# Nanobody designs against a Streptomyces acyl carrier protein

Target, a Streptomyces acyl carrier protein: MITTADIRAILVENTTIGLPADLGDDTELVVDSFALTWLKHALESQYGLVIDPTGEDLAGFTSVLAIHDYLQRTHPDAVASPQGTSDGR

Starting nanobody (both chains are numbered sequentially): EVQLQASGGGFVQPGGSLRLSCAASGYTEGINGMGWFRQAPGKEREFVSAIRRRRGDKTYYADSVKGRFTISRDNSKNTVYLQMNSLRAEDTATYYCAPRIVEYDDGILYIYFYWGQGTQVTVSS

Predicted complex (target, then binder):
Amino acid sequence: MITTADIRAILVENTTIGLPADLGDDTELVVDSFALTWLKHALESQYGLVIDPTGEDLAGFTSVLAIHDYLQRTHPDAVASPQGTSDGR
Amino acid sequence: EVQLQASGGGFVQPGGSLRLSCAASGYTEGINGMGWFRQAPGKEREFVSAIRRRRGDKTYYADSVKGRFTISRDNSKNTVYLQMNSLRAEDTATYYCAPRIVEYDDGILYIYFYWGQGTQVTVSS
Repeated sequence: MITTADIRAILVENTTIGLPADLGDDTELVVDSFALTWLKHALESQYGLVIDPTGEDLAGFTSVLAIHDYLQRTHPDAVASPQGTSDGR
Repeated sequence: EVQLQASGGGFVQPGGSLRLSCAASGYTEGINGMGWFRQAPGKEREFVSAIRRRRGDKTYYADSVKGRFTISRDNSKNTVYLQMNSLRAEDTATYYCAPRIVEYDDGILYIYFYWGQGTQVTVSS
């Protein structure tokens, strides 16, 4: 099951800079198309999840939460339900 | 700013070998991995291989190169190699190395590959 924490780890794991404590799932992301290729390979190799986002899907990958919502829509059996549903909205 | 030096390309016969290297210097904060990509004329740039900074270094390969190409990293951590064996005509391309960079600025998280100049690999009889 993939959570928002798992997605965040794929994006920033092993980064040498310190990230702020208030970094949330709704923090705005600006990610280029090749960095999204990294996400695809990590999802496939670590979780066995194959994605094929359209250009419109990619334009919507503006936060960890948005990426998780995409996975929940396209691969509902692979995605864990959001934690703290009323708080996490 | 990060400086990239990709080298080791050249002209080789089918079945031959080449070793590409990529050194990154200068500002290296925020780097959490390195990738190799290639682009043949008239084609989109495609993923070849990647290595992550993690316990025991994780490596990834496109299916088209698995078993023939090996990515590795120098103990100094600023140089990554791509050993290419059993080369074929379809491996002909410009090869690019690119660090993956994470930056946090003004409330926005930026994640991108920083591209240097490519090195040409030509496999022809």

Every structure and effect here is computed, and none rests on measured binding.

## N32Y + Y112K

The template, meaning the best design so far, is initially the starting nanobody. Its N32, in CDR1, touches target N14 and hydrogen-bonds to target T15 and the E13 backbone, while Y112, in CDR3, rests against target D32. In terms of predicted binding, N32Y + Y112K is a step backward from the template. Y32 lies along target N14 to T16 without those hydrogen bonds, and K112 forms no salt bridge with target D32. Either change could be responsible.

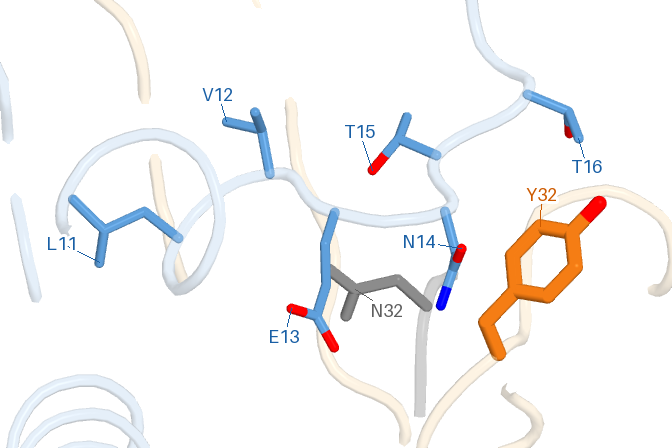
N32Y beside target L11 to T16, with the old side chain gray, the new one orange and the target blue. Only one of the repeated predictions is pictured each time, with dashes for its possible hydrogen bonds; a bond that most other predictions lack is treated as absent in the text.

## G30N + V102A + I111P

Binder G30 makes a backbone hydrogen bond to target T16, and V102 touches target T15. I111 contacts target L11 and V31 and pairs its backbone with target V30 and D32. This design is likely a far poorer binder than the template, and no reliable pose emerges. Proline lacks an amide hydrogen, so it may break the pairing with the target strand.

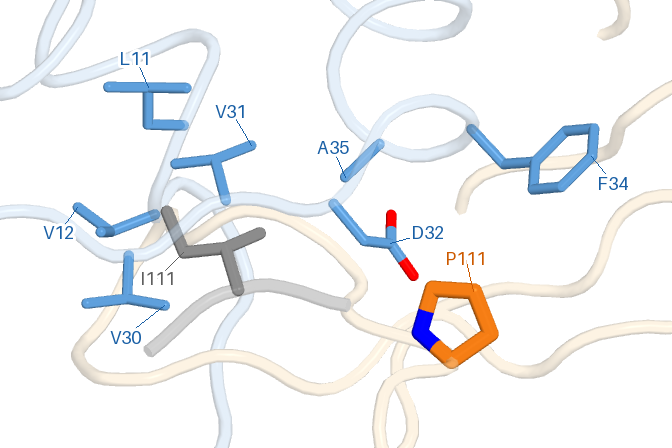
I111P overlaid on the template's pose, near target L11 and V30 to D32.

## G107F + I111N

Binder G107 only grazes target T27 and E28, whereas I111 lies against target L11 and V31. After these mutations, the binder is predicted to lose much of its affinity. The model cannot place it confidently. Asparagine probably suits that hydrophobic patch poorly, and replacing glycine may strain CDR3.

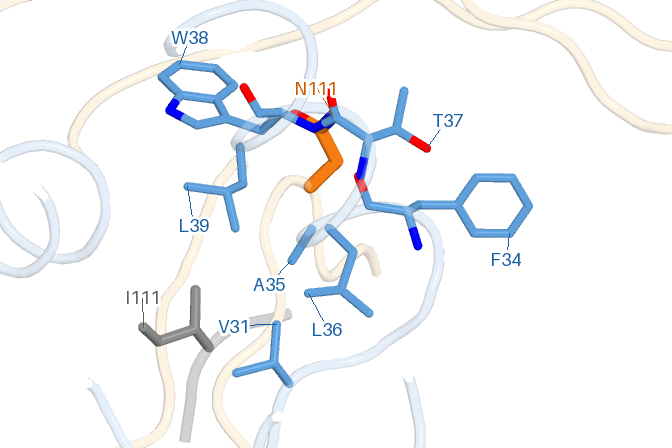
I111N superimposed on the template's pose, with target V31 and F34 to L39.

## E29D + I108N

Binder E29 contacts target I17, and I108 lies across target E28 and V30. For predicted binding, the pair is a large step backward, with no dependable pose. Asparagine lacks isoleucine's β-branching, which favors an extended backbone and may matter beside the target strand.

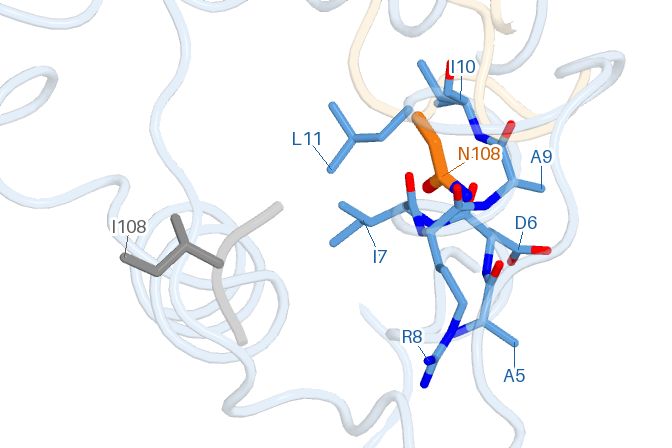
I108N laid onto the template's pose, with target A5 to L11.

## I51E + Y104K

Binder I51, in CDR2, hardly reaches target W38, while Y104 covers target P20 and L23. The result is likely a much poorer binder than the template. K104 leaves that patch and only brushes target D22. Binder N32 also loses its hydrogen bond to target E13, and R54 its salt bridge there. Losing the aromatic cover may be costly, as may a charge at position 51, which usually faces the nanobody core.

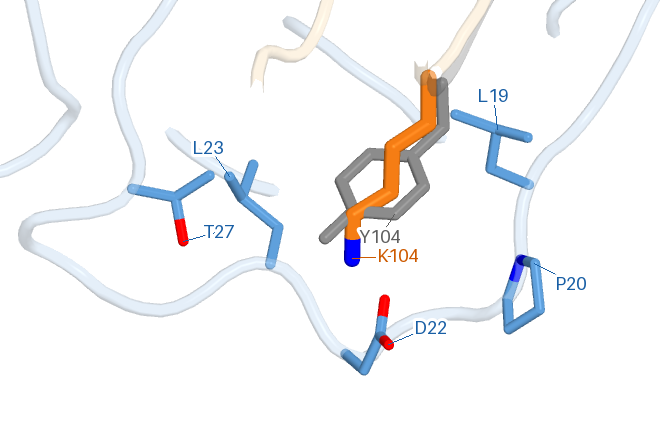
Y104K with target L19, P20, D22, L23 and T27.

## R53Y + L109M

Binder R53 skims target N14. L109 touches target L29 and pairs its backbone with target E28 and V30. With both mutated, the binder is expected to lose affinity relative to the template. M109 keeps the pairing and additionally reaches target V12, Y53 stays peripheral, and binder R54 loses touch with target N14. These contacts do not clearly explain the loss.

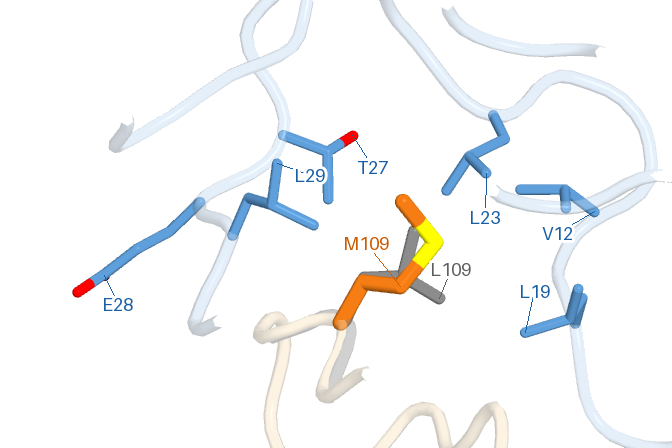
L109M among target V12, L19, L23 and T27 to L29.

## G107D + L109I + I111L

Binder G107 sits just off target T27 and E28, while L109 and I111 pair with the target strand from E28 to D32. In predicted binding, this design falls behind the template. I109 adds contacts with target L23 and T27, but L111 loses the backbone bond to target D32, and binder N32 loses its hydrogen bonds. Frayed pairing may contribute, along with repulsion between binder D107 and target E28.

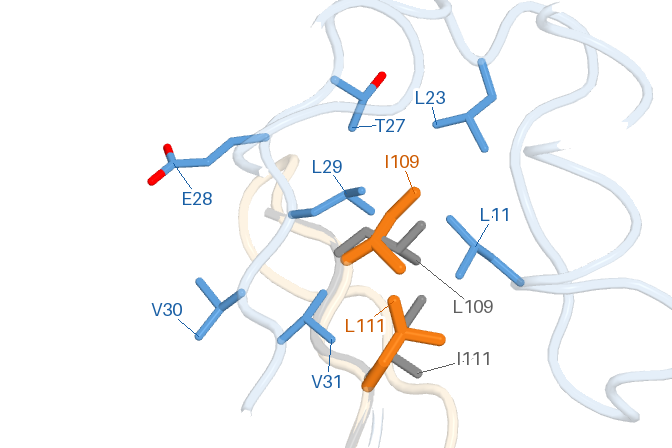
L109I + I111L against target L11, L23 and T27 to V31.

## G33L + R100L

Binder G33 scarcely meets target W38. R100 lies against target W38 and L11 and hydrogen-bonds to the L11 backbone. This design is likely a better binder than the template. Both leucines contact target N14 and W38, and binder Y60 gains contact with target Q46. Nonpolar packing around the tryptophan plausibly outweighs the lost hydrogen bond, though neither mutation can take the credit alone. Both are carried forward as the new template.

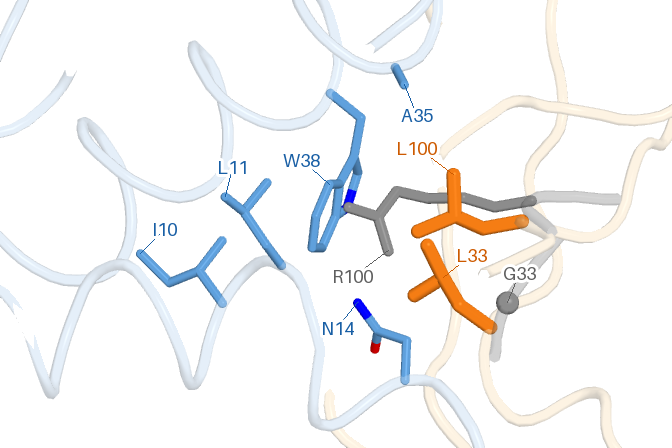
G33L + R100L near target L11, N14 and W38.

## E29D + G30R

In this template, binder E29 has no persistent target contact, and G30 only brushes the target loop from N14 to I17. After the two mutations, the binder is predicted to show about the same affinity. D29 touches target I17, while R30 remains marginal, suggesting that this edge of CDR1 contributes little. The template is unchanged.

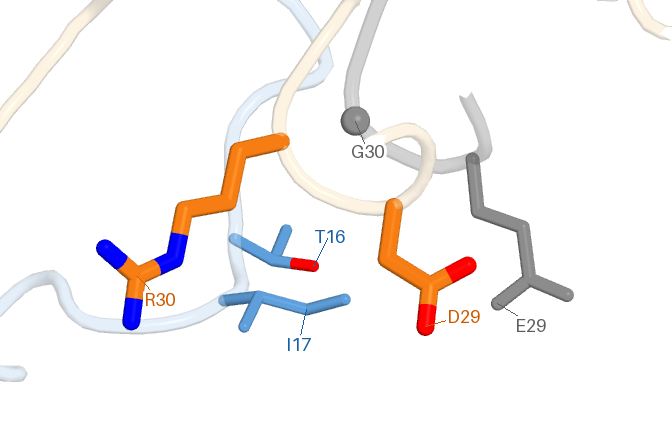
E29D + G30R beside target T16 and I17.

## L100G + Y112R

Binder L100 contacts target N14 and W38, and Y112 leans on target D32. In modelled binding, this pair is a setback from the template. G100 makes no lasting contact, R112 hardly meets target D32, and binder Y60 loses its hold on target A42 and Q46. Glycine probably leaves a gap beside the tryptophan. As with lysine, a positive charge at 112 finds no salt bridge.

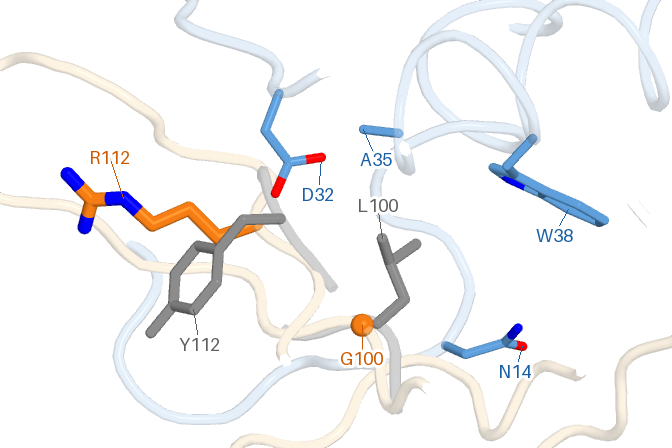
L100G + Y112R with target N14, D32, A35 and W38.

## E29P + L109N + I111R

Binder E29 is largely free of the target, while L109 and I111 pair with its strand and touch target L29, L11 and V31. The design is likely a far poorer binder than the template, and its pose is unresolved. Burying polar and charged groups against those hydrophobic residues is a plausible cause.

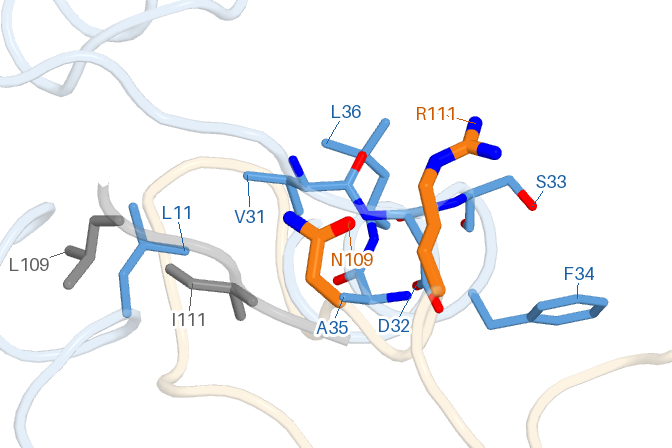
L109N + I111R overlaid on the template's pose, with target L11 and V31 to L36.

## Y104F + G107L

Binder Y104 spans target L19, P20 and L23, and G107 grazes target T27 and E28. These mutations bring a large predicted loss of affinity, with no trustworthy pose. Phenylalanine keeps the ring, so suspicion leans toward the lost glycine, which may allow CDR3 to turn. The tyrosine hydroxyl could also matter.

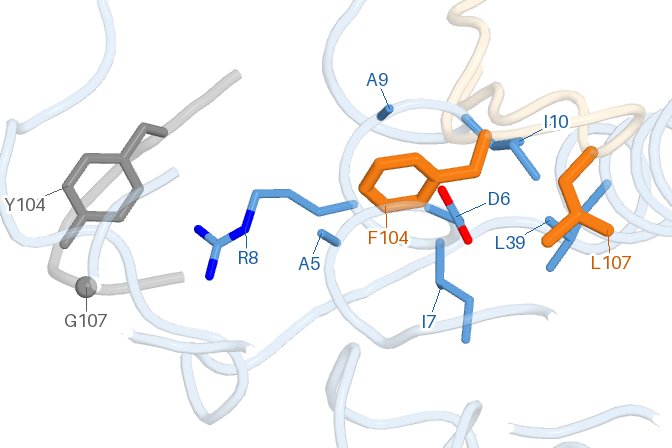
Y104F + G107L superimposed on the template's pose, with target A5 to I10 and L39.

## I31V + G107R + Y110V

Binder I31 makes no consistent contact, G107 lies at the margin of target T27 and E28, and Y110 covers target V30. For predicted binding, the combination is a major step backward, and the model settles on no pose. Replacing G107 again accompanies a loss, although valine at 110 may also cover target V30 less well.

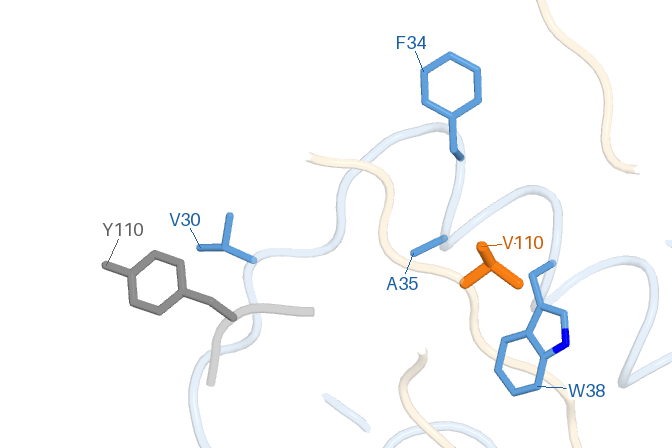
Y110V laid onto the template's pose, with target V30, F34, A35 and W38.

## N32S + I108T + I111V

Binder N32 now only touches target N14. I108 lies over target E28 and V30, and I111 contacts target L11 and V31 while pairing with the strand. This design is likely a better binder than the template. S32 hydrogen-bonds to the target E13 backbone, T108 keeps isoleucine's contacts, and V111 retains the pairing and target V31 but lets go of L11. Binder Y60 and Y61 both gain contact with target H41.

Threonine and valine preserve β-branching with less bulk, which may let the binder seat more closely, although the individual effects cannot be separated. All three mutations enter the template.

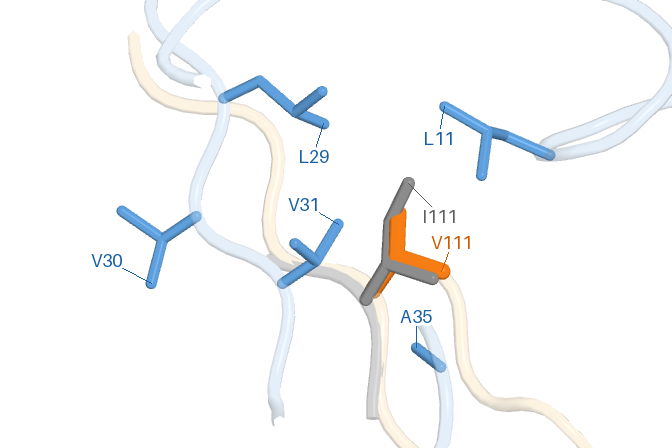
I111V with target L11, L29 to V31 and A35.

## E29L + S32E + L33I

Binder E29 brushes target I17, S32 bonds to the target E13 backbone, and L33 rests on target W38. After these mutations, the binder is expected to lose affinity relative to the template. L29 has no stable contact, I33 touches target N14 and W38, and E32 bonds backbone to backbone with target N14 instead. Binder R52 loses its hydrogen bonds to target I10 and E13, gaining one to A9. A larger, acidic residue near target E13 may disturb this polar network.

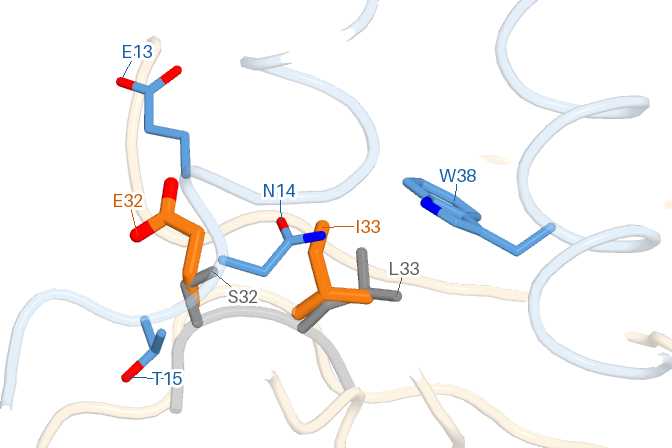
S32E + L33I beside target E13 to T15 and W38.

## Y110K + F113W

Binder Y110 covers target V30, and F113 nestles against target F34, A35 and W38. In predicted binding, the pair falls far behind the template. K110 nearly loses target V30. W113 keeps its neighbors and hydrogen-bonds to the target F34 backbone, but binder S32, A50 and R52 lose contacts while E29 gains some. The larger ring may shift the binder, or uncovering the valine may be the main cost.

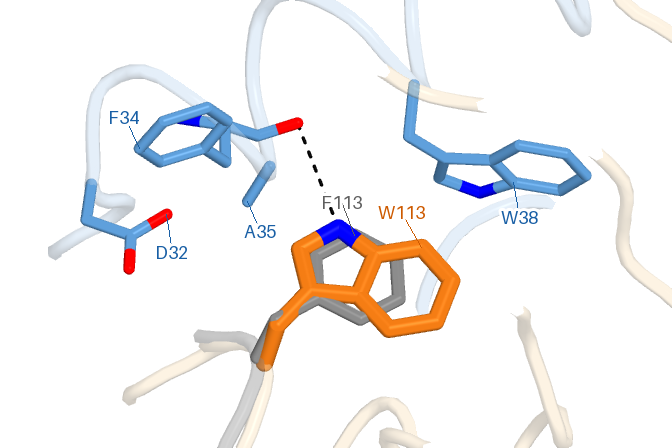
F113W with target D32, F34, A35 and W38.

## S32Y + V111I + F113L

Binder S32 bonds to the target E13 backbone, V111 touches target V31, and F113 meets target F34, A35 and W38. The result is likely a much poorer binder than the template. I111 reaches target L11 and L29, but Y32 lacks the hydrogen bond, and both L113 and binder A50 lose target W38. Isoleucine served in earlier templates, so the other two mutations are likelier causes.

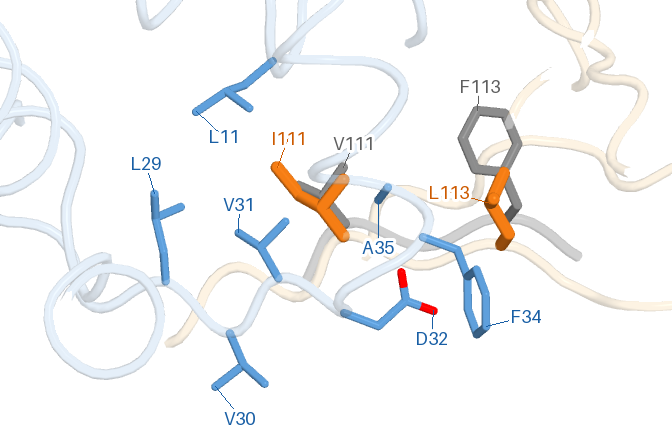
V111I + F113L near target L11, L29 to D32, F34 and A35.

## G30S + Y104L + L109N

Binder G30 skims the target loop around T15. Y104 contacts target P20 and L23, and L109 contacts target L23 and L29. After these mutations, predicted affinity drops sharply and no convincing pose remains. A smaller residue at 104 and a polar one at 109 probably weaken the shared packing around target L23.

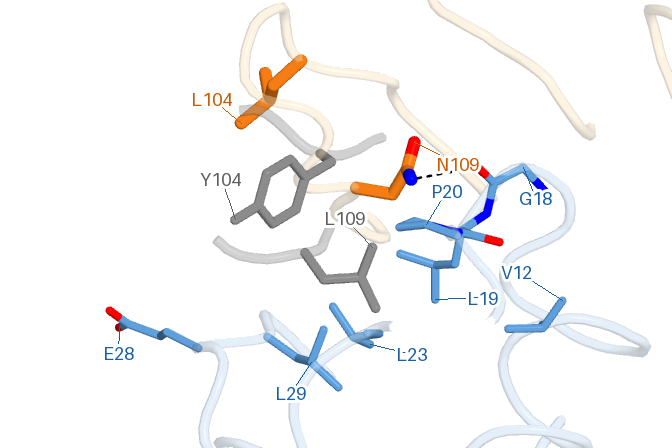
Y104L + L109N with target V12, L19, P20, L23 and L29.

## R53K + L109Y + F113L

Binder R53 makes a backbone hydrogen bond to target N14, L109 touches target L23 and L29, and F113 lies against target F34, A35 and W38. In modelled binding, this design is a large step backward from the template. K53 disengages, and Y109 keeps the backbone pairing but trades target L29 for L19, P20 and T27. L113 again misses target W38, suggesting that leucine is too small here, though the other mutations may add to the loss.

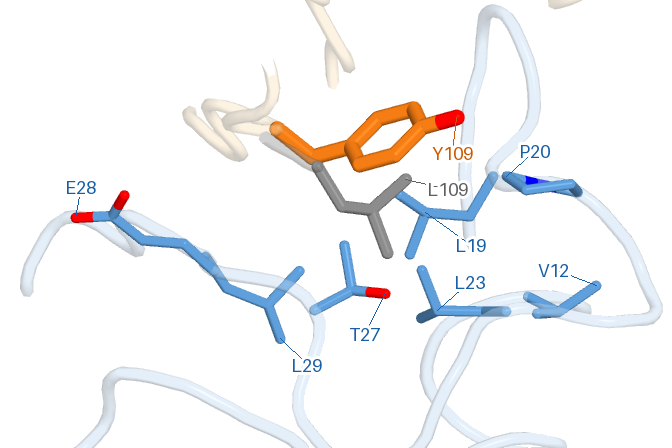
L109Y among target V12, L19, P20, L23 and T27 to L29.

## The overall best design

The best design carries N32S + G33L + R100L + I108T + I111V. It has a confidently modelled interface and is predicted to bind far better than the starting nanobody.

Final sequence: EVQLQASGGGFVQPGGSLRLSCAASGYTEGISLMGWFRQAPGKEREFVSAIRRRRGDKTYYADSVKGRFTISRDNSKNTVYLQMNSLRAEDTATYYCAPLIVEYDDGTLYVYFYWGQGTQVTVSS

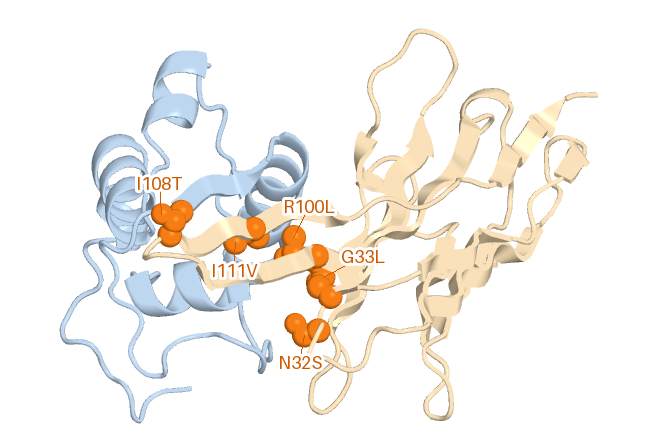
The final complex, with the target pale blue, the binder pale orange and the mutated side chains as orange spheres.

## What the predictions favor

Because mutations come in groups, each positional preference is an inference. The predictions favor a CDR3 that pairs its backbone with target E28, V30 and D32, using leucine at binder position 109 and a compact, β-branched hydrophobic residue at 111. Threonine fits at 108, and tyrosines at 104, 110 and 112 cover target P20 and L23, V30, and D32, respectively.

Around target F34 and W38, they favor nonpolar packing from binder F113, L33 and framework F37, F47, Y60 and W115. Leucine at 100 belongs to the favored combination, though it holds no steady contact in the final model. Target E13 and N14 suit a small polar residue at binder position 32, with R52, R53 and R54 supplying hydrogen bonds and a salt bridge.

The changes to avoid are proline or polar side chains at binder 111, asparagine at 108 or 109, bulky residues at 32, positive charges at 110 or 112, and replacement of Y104, G107 or F113. Each appears only in designs predicted to bind more weakly than their template.